# Fitting a helical minibinder to a staphylococcal superantigen-like protein

The site on the superantigen-like protein of Staphylococcus lutrae posed a problem of mixed chemistry. Its strands and loops set a valine and a tyrosine among histidines, small hydroxyl-bearing residues and charges of both signs. An 82-residue minibinder had to cover the nonpolar surfaces without burying polar groups unpartnered. None of these binders was made or assayed, and all structures and outcomes were computed.

Target sequence: MKITTLFKATLVAGILATGGYTSTLLTSTAQATVQAPETAASLRAYYLKPSFTYSNLSGHRYDSDRIDFVTKHHTHASIKLVGQDLQKYHEKNKTYEGLNIFVVPEGTGKQATLNSIGGITKKNEYQYYDYVSRPMITVNQHFQAGVISTRLTNFTIAKEEISLKELDFKLRQILVKQYGLYQKELSHGTIVIKTGDNPSDKYTFELDKKLQAHRMSDVIDSRTIKSIDIKL

Starting binder: QRNPLGLTAAESDAIAEQLGYSFINRVLASNPELLAGTPADLARALNKLKGFIDFLRRLGYRITDASIAELEDYIRRELARQ

Predicted structure:
């Protein structure tokens, strides 16, 4: 009876504020009756979510496709393993050390647990005074009358190894907040991250859909990024 | 002797218990088949909790037997709702 109240009692400093999950864990296929297709509104809602970065954590994989972390603020984060993460962290019942996580809470409402997908990277090998990478980023906005090109100058990367999830989410959040992405309509634009001169030395995010879950575990060396070209 | 988390025993116990509830809720949400509530389901859920408590202790948390008993009782109640 008092578990709900205890759960709501303010496990406070360094732990996410909670609405307290009081509940009834329902197994229900009936609760899947609402389907939300990709729309400008649904993408805008996702890419406006809060995100959290935690460095140099230990995480434990049990007998499932998840690793559980406890942050230095005493918060539980549970990360679903997808794509490459299933190979990297293949050994079950093992603690993995020296990991960074980038978290975007999945689901709705406020919860004590940070539930996220991918975004696991190794910690930096070296120390840096300011940032690891500051790529040249160009935003090309296509209007009826022509194209306006601007440069994002305040985007820096503090990680040697960065996930495609973190790149996609942070860049799209800037586009939503500062360039009107998803305000009126779905975008058919792209984000292209170039890492070399060959046509295959790139990663493309299509703005008409959420980054695919299996790509959220893909990682790159941020120091190889030559430029980022955004078409709106 | 050293206290790597900088917590009193009481603070550590309360925090570890809260982390335990968060873990249990995540396990049940991710493994809804456990809610069938068979003796095997209960054993699996309790074993996952034991593994998490061991993990918390490796991170430096201290948790009392009373708090562990509360977490185990929570699992039993959640599985019994079916």
């Amino acid at each position: 009876m008092k578990i709900t109240t205890l759960f709501k009692a303010t496990l406070v400093a360094g732990i996410l504020a909670t609405g307290g999950y009081t509940s009834t864990l329902l197994t229900s296929t009936a609760q899947a009756t609402v389907q939300a297709p990709e729309t400008a509104a649904s993408l805008r809602a996702y890419y406006l979510k809060p995100s959290f970065t935690y460095s140099n954590l230990s995480g434990h994989r049990y007998d499932s496709d998840r690793i559980d972390f406890v942050t230095k603020h005493h918060t539980h984060a549970s990360i679903k393993l997808v794509g490459q993460d299933l190979q990297k962290y293949h050994e079950k019942n093992k603690t993995y050390e020296g990991l960074n996580i980038f978290v975007v809470p999945e689901g709705t409402g406020k919860q004590a647990t940070l539930n996220s997908i991918g975004g696991i990277t190794k910690k930096n090998e070296y120390q840096y005074y300011d940032y690891v990478s500051r790529p040249m980023i160009t935003v090309n906005q296509h209007f009826q009358a022509g194209v306006i090109s601007t440069r994002l100058t305040n985007f820096t990367i503090a990680k040697e190894e960065i996930s495609l999830k973190e790149l996609d989410f942070k860049l799209r959040q800037i586009l939503v907040k500062q360039y009107g992405l998803y305000q009126k309509e779905l975008s058919h634009g792209t984000i292209v991250i170039k890492t070399g001169d060959n046509p295959s030395d790139k990663y493309t995010f299509e703005l008409d859909k959420k980054l695919q879950a299996h790509r959220m575990s893909d990682v790159i060396d941020s120091r190889t990024i030559k430029s980022i070209d955004i078409k709106l | 002797q050293r206290n790597p988390l900088g917590l009193t025993a009481a603070e550590s116990d309360a925090i570890a218990e809260q982390l335990g509830y968060s873990f249990i809720n995540r396990v049940l949400a991710s493994n809804p088949e456990l809610l069938a509530g068979t003796p095997a389901d209960l054993a699996r859920a309790l074993n996952k909790l034991k593994g998490f408590i061991d993990f918390l202790r490796r991170l430096g948390y201290r948790i009392t037997d009373a708090s562990i008993a509360e977490l185990e009782d929570y699992i039993r109640r959640e599985l019994a709702r079916q």

The binder initially engaged mainly through helices 1 and 3 and the loop residue Tyr61. Each variant was built on the working design, the best one up to that point.

## 1. Gln18Glu and Asn25Arg

In silico, the Gln18Glu and Asn25Arg variant's affinity declined sharply relative to the starting design. In binder helix 1, Gln18 had rested against target Phe7, while Asn25 had no stable partner. A carboxylate may have been poorly suited to that aromatic neighbour, but no reliable binding arrangement emerged to show this. Neither mutation was kept.

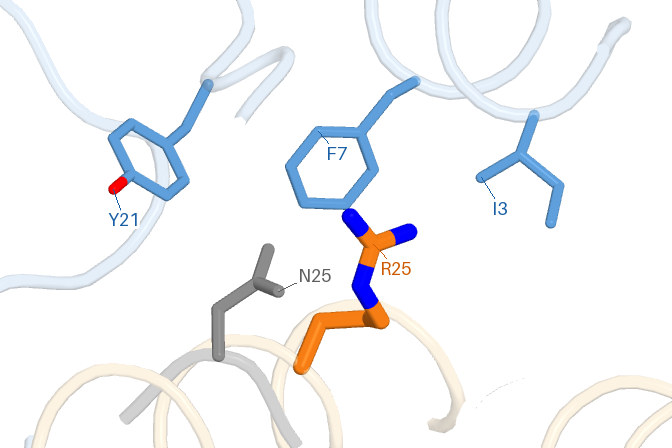
Asn25Arg overlaid on the earlier pose near target Ile3, Phe7 and Tyr21, with the old side chain gray, the new one orange and target residues blue. Throughout, dashed lines are the polar contacts of just the one model drawn; the text counts only contacts that most of the models share.

## 2. Leu56Glu and Glu78His

The predicted effect of Leu56Glu and Glu78His on binding was strongly negative. Binder Leu56 in helix 3 had only grazed target Val70, and binder Glu78 in helix 4 had made no lasting contact. The variant could not be placed with confidence and was dropped. Putting a charge beside nonpolar Val70 was a plausible cost, though the mutations were not separated.

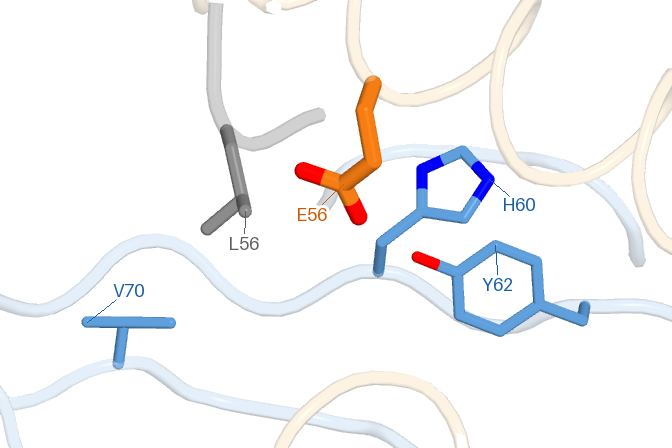
Leu56Glu overlaid on the earlier pose, with target His60, Tyr62 and Val70.

## 3. Asn25Arg and Ser30Asp

When Asn25Arg and Ser30Asp were applied, binding was predicted to strengthen. In helix 1, Ser30 had hardly reached target Arg66, whereas Asp30 lay against it and formed a salt bridge. The binder's new Arg25 just brushed target Ala112, and its Arg26 traded packing on target His76 for packing on Arg66.

The salt bridge was the likelier source of the gain, perhaps also easing repulsion between binder Arg26 and target Arg66, but neither mutation was tried alone. The result also cast suspicion on Gln18Glu in variant 1. Both new residues entered the working design.

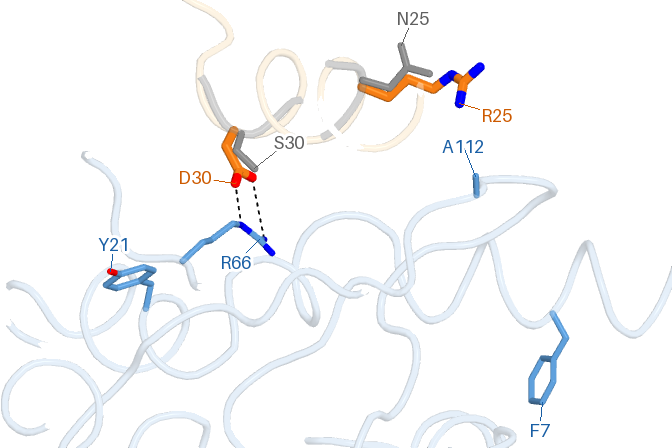
Asn25Arg and Ser30Asp, with target Phe7, Tyr21, Arg66 and Ala112.

## 4. Ile15Val, Asp30Leu and Leu59Met

The binder was modified through Ile15Val, Asp30Leu and Leu59Met, and its computed affinity fell steeply. In a shifted pose, Val15 in helix 1 kept the contact with target His74 and also met the target's own Ile15, while Met59 in helix 3 still covered target Val70. Binder Leu30 touched target Arg66 but could not pair with its charge, and binder Arg26 lost its packing there.

New helix 1 contacts with target Lys8, Val12 and Ile15 evidently did not compensate. The lost salt bridge seemed the clearest liability, and the variant was set aside.

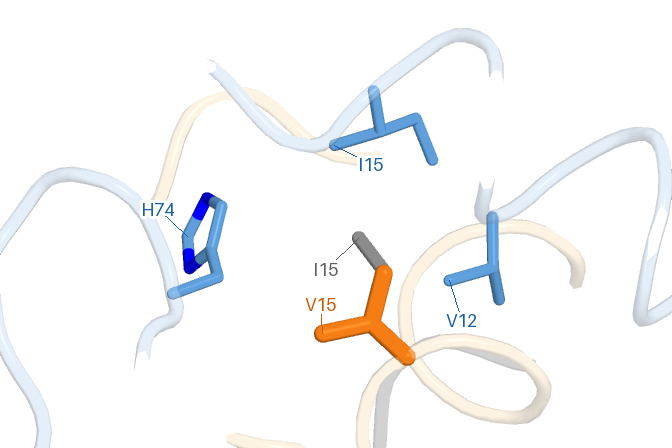
Ile15Val with target Val12, Ile15 and His74, the old binder overlaid on the new pose.

## 5. Leu19Ile, Asp30Tyr and Leu56Ala

With Leu19Ile, Asp30Tyr and Leu56Ala, modelled affinity dropped far below that of the working design. Leu19 in helix 1 had nestled against target Val70, Thr75 and His76, and isoleucine, branched nearer the backbone, may have fitted less well. Tyr30 removed the charge facing target Arg66, and Ala56 shortened a side chain near Val70. No dependable complex was obtained to distinguish these costs, and none of the mutations was retained.

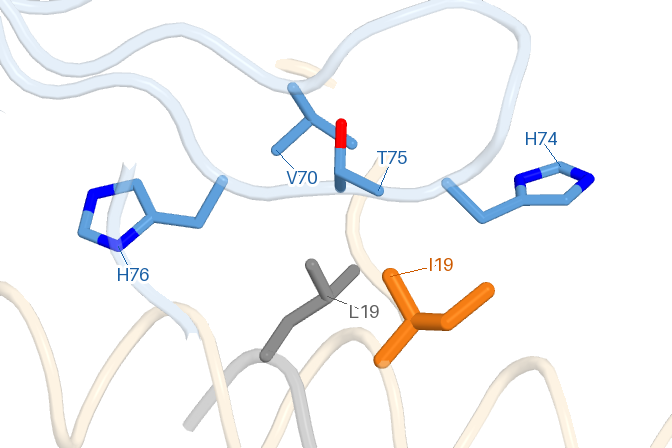
Leu19Ile overlaid on the earlier pose, with target Val70, His74, Thr75 and His76.

## 6. Leu19Ala and Arg25Met

The computed effect of Leu19Ala and Arg25Met was severely negative. The binder's placement became uncertain, and the pair was discarded. Since binder Arg25 had only skimmed target Ala112, the likelier cause was Ala19, whose methyl group would fill little of the space leucine had occupied against target Val70, Thr75 and His76.

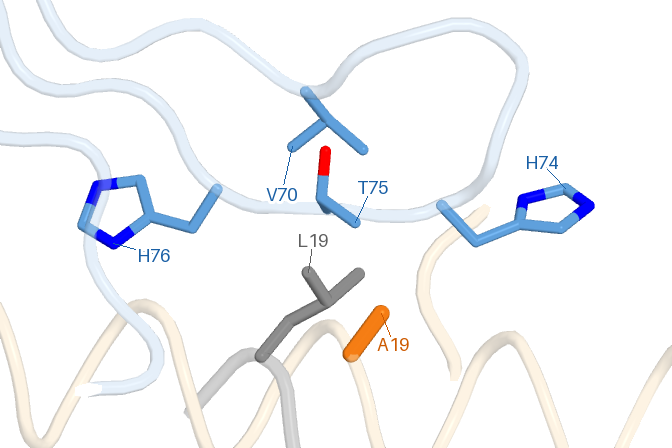
Leu19Ala overlaid on the earlier pose, with target Val70, His74, Thr75 and His76.

## 7. Ser22Asn and Leu59Thr

Once Ser22Asn and Leu59Thr were introduced, binding was expected to weaken greatly. Ser22 in helix 1 had hydrogen-bonded to target His76 and Thr113, a close fit that the longer asparagine might not have reproduced. Threonine at binder position 59 also offered target Val70 less nonpolar surface than leucine. Either could have mattered, as no clear pose was found, and the working design stood.

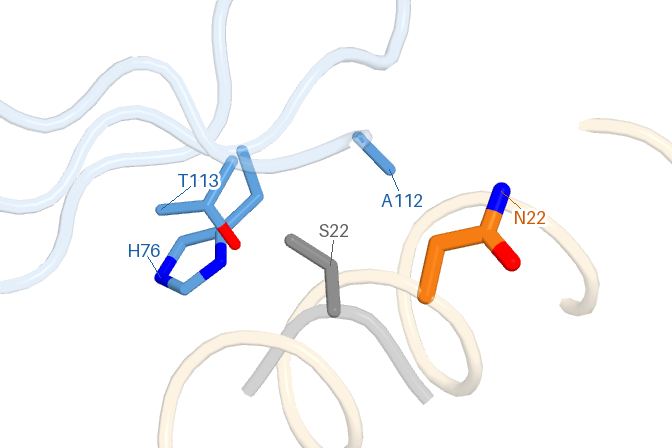
Ser22Asn overlaid on the earlier pose, with target His76, Ala112 and Thr113.

## 8. Arg58Met and Tyr61Lys

Arg58Met and Tyr61Lys altered helix 3 and the following loop, and predicted affinity fell by a wide margin. Binder Arg58 had hydrogen-bonded to target His60 and Thr95, while binder Tyr61 had lain against target Val70 and His74 and hydrogen-bonded to the latter. Methionine lacked arginine's donors and lysine lacked the ring, which probably explained why no convincing complex formed in the model. Both were left behind.

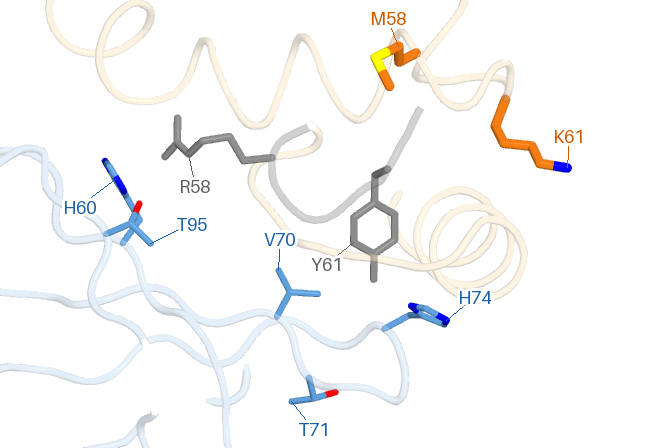
Arg58Met and Tyr61Lys overlaid on the earlier pose, with target His60, Val70, Thr71, His74 and Thr95.

## 9. Leu56Met and Tyr61Asn

In silico, the Leu56Met and Tyr61Asn variant's affinity declined heavily. It had no trustworthy pose and was not kept. Methionine was a mild substitution at the binder's glancing contact with target Val70, whereas asparagine gave up tyrosine's reach and aromatic surface against Val70 and His74. Together with variant 8, this suggested that binder Tyr61 mattered, without isolating it.

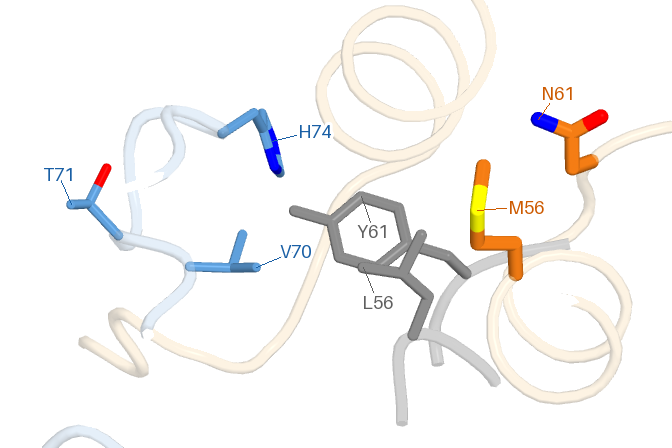
Tyr61Asn and Leu56Met overlaid on the earlier pose, with target Val70, Thr71 and His74.

## 10. Ile15Leu and Phe55Gln

The modelled effect of Ile15Leu and Phe55Gln on binding was strongly negative. Binder Ile15 had contacted target His74, and Phe55 in helix 3 had covered target Ser58, Gly59 and His60. The binder adopted a different pose in which neither new residue held a contact. A flat ring may have suited the strand surface exposed at glycine better than a flexible amide did. The working design was unchanged.

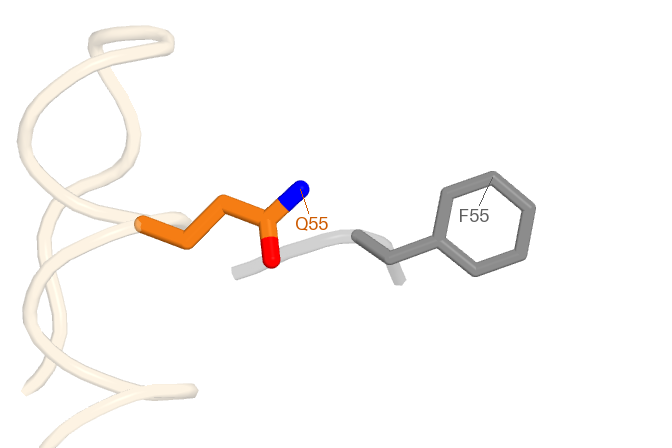
Phe55Gln with the old binder overlaid on the new pose and no target residue near enough to draw.

## 11. Leu19His, Asp30Gln and Phe52Tyr

When Leu19His, Asp30Gln and Phe52Tyr were applied, binding was predicted to weaken drastically. The binder docked differently: His19 met target Tyr131 instead of the Val70 patch, Gln30 lost target Arg66, and Tyr52 grazed target Tyr129, whereas Phe52 had packed on target Tyr62. Added polarity at packing positions, along with the lost charge, may have disfavored the original arrangement. The variant was dropped.

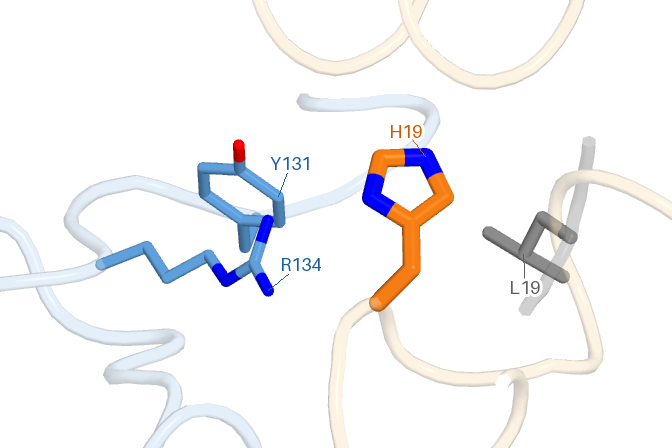
Leu19His with target Tyr131 and Arg134, the old binder overlaid on the new pose.

## 12. Thr38Asn and Gly51Ser

The binder was changed through Thr38Asn and Gly51Ser, and its computed affinity held about steady. Loop position 38 had no stable target contact before or after. The pose shifted, and Ser51 in helix 3 settled against target Tyr62, which glycine had scarcely touched. That contact brought no evident benefit, and the pair was not adopted.

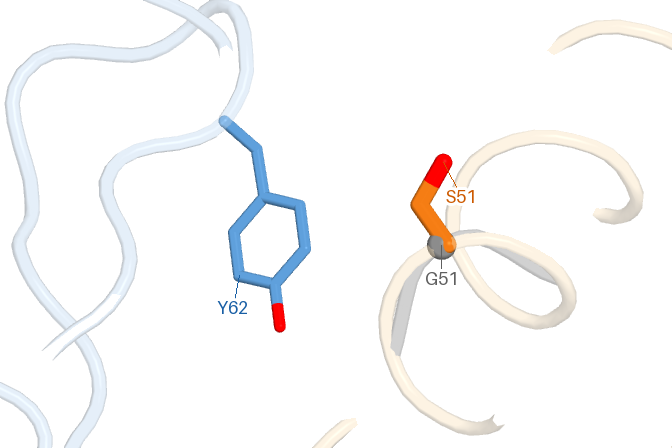
Gly51Ser with target Tyr62, the old binder overlaid on the new pose.

## 13. Leu34Met, Leu46Ala and Lys48Leu

With Leu34Met, Leu46Ala and Lys48Leu, predicted affinity improved over the working design. Lys48 in helix 3 had formed a salt bridge with target Asp63; Leu48 instead packed against target Tyr62. As the pose shifted, binder Arg44 took over the pairing with Asp63. Binder Arg26 gained a salt bridge to target Asp68 and regained target His76, while leaving target Asn115.

The binder thus appeared to add nonpolar packing without sacrificing charge pairing. Its positions 34 and 46 made no steady target contact but could have influenced how the helices sat, so Leu48 could not take sole credit. All three mutations were carried forward.

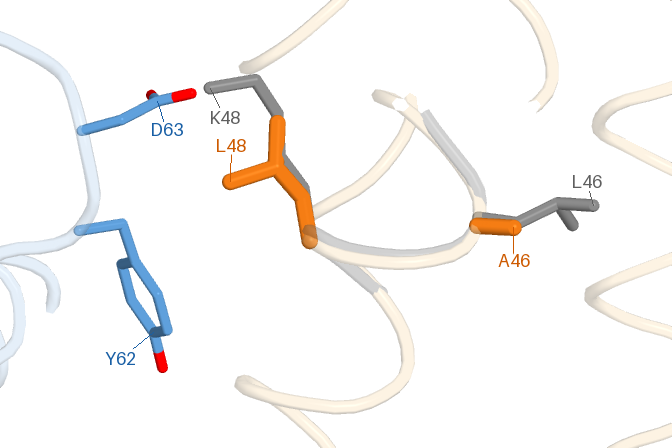
Lys48Leu and Leu46Ala with target Tyr62 and Asp63, the old binder overlaid on the new pose.

## 14. Ala43Glu and Lys50Glu

The predicted effect of Ala43Glu and Lys50Glu on binding was roughly neutral. Although the pose shifted, neither helix 3 position engaged the target before or after, which probably explained why the added negative charge was tolerated. Neither mutation was kept.

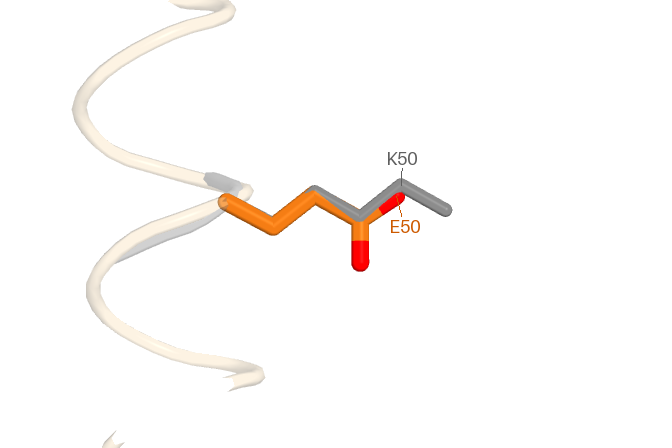
Lys50Glu with the old binder overlaid on the new pose and no target residue near enough to draw.

## 15. Ala43Glu, Asp65Pro and Leu79Met

When Ala43Glu, Asp65Pro and Leu79Met were applied, binding was expected to persist essentially unchanged. The pose shifted, but position 43 in helix 3 and positions 65 and 79 in helix 4 still had no stable target partners, consistent with the indifferent result. The working design stayed as it was.

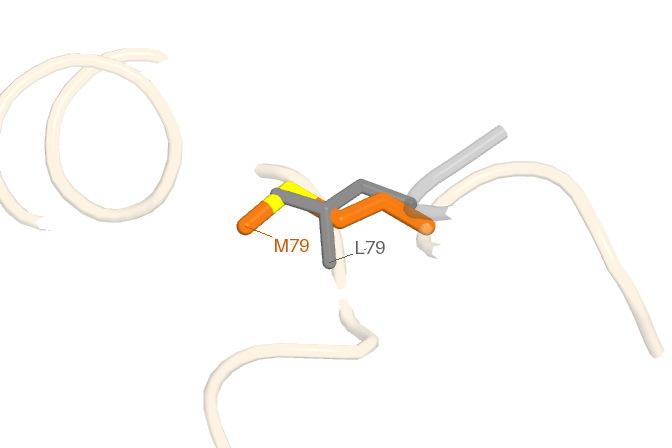
Leu79Met, with no target residue near enough to draw.

## What the target asked of a binder

The best design overall was variant 13, which carried Asn25Arg, Ser30Asp, Leu34Met, Leu46Ala and Lys48Leu. It was predicted to bind better than the starting design, with a confidently modelled interface.

Final binder: QRNPLGLTAAESDAIAEQLGYSFIRRVLADNPEMLAGTPADLARAANLLKGFIDFLRRLGYRITDASIAELEDYIRRELARQ

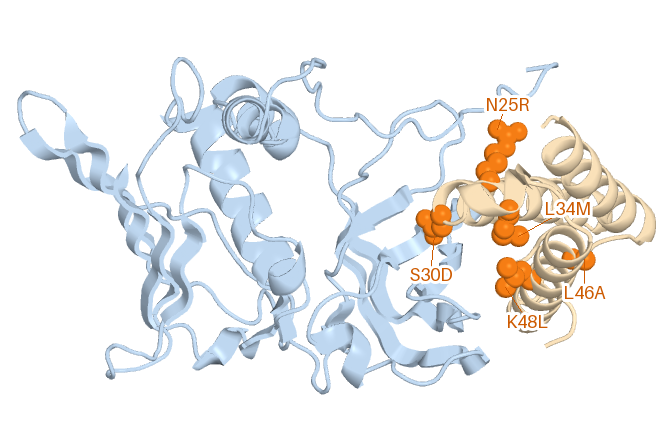
The final complex, with the target pale blue, the binder pale orange and side chains that differ from the start as orange spheres.

The predictions favored nonpolar and aromatic packing across the strands: binder Leu19, Leu59 and Tyr61 around target Val70, binder Leu7 and Ile15 on target His74, and binder Phe55 over target Gly59 and its neighbours. Binder Phe23, Leu48 and Phe52 covered the target's loop residue Tyr62.

Among polar groups, they favored a small hydroxyl at binder position 22 for target His76 and Thr113, and a long hydrogen-bond donor at 58 for target His60 and Thr95. The binder's charges complemented the target's, with Asp30 facing Arg66, Arg26 facing Asp68 and Arg44 facing Asp63.

The predictions argued against removing the acid at binder position 30, reshaping Leu19, enlarging Ser22, or giving up Arg58 or the rings at 55 and 61. Every variant that replaced binder Ile15, Leu56 or Leu59 also fared much worse, whereas changes at 38, 43, 50, 51, 65 and 79 were tolerated. Because mutations always came in groups, each of these single-position preferences remained an inference.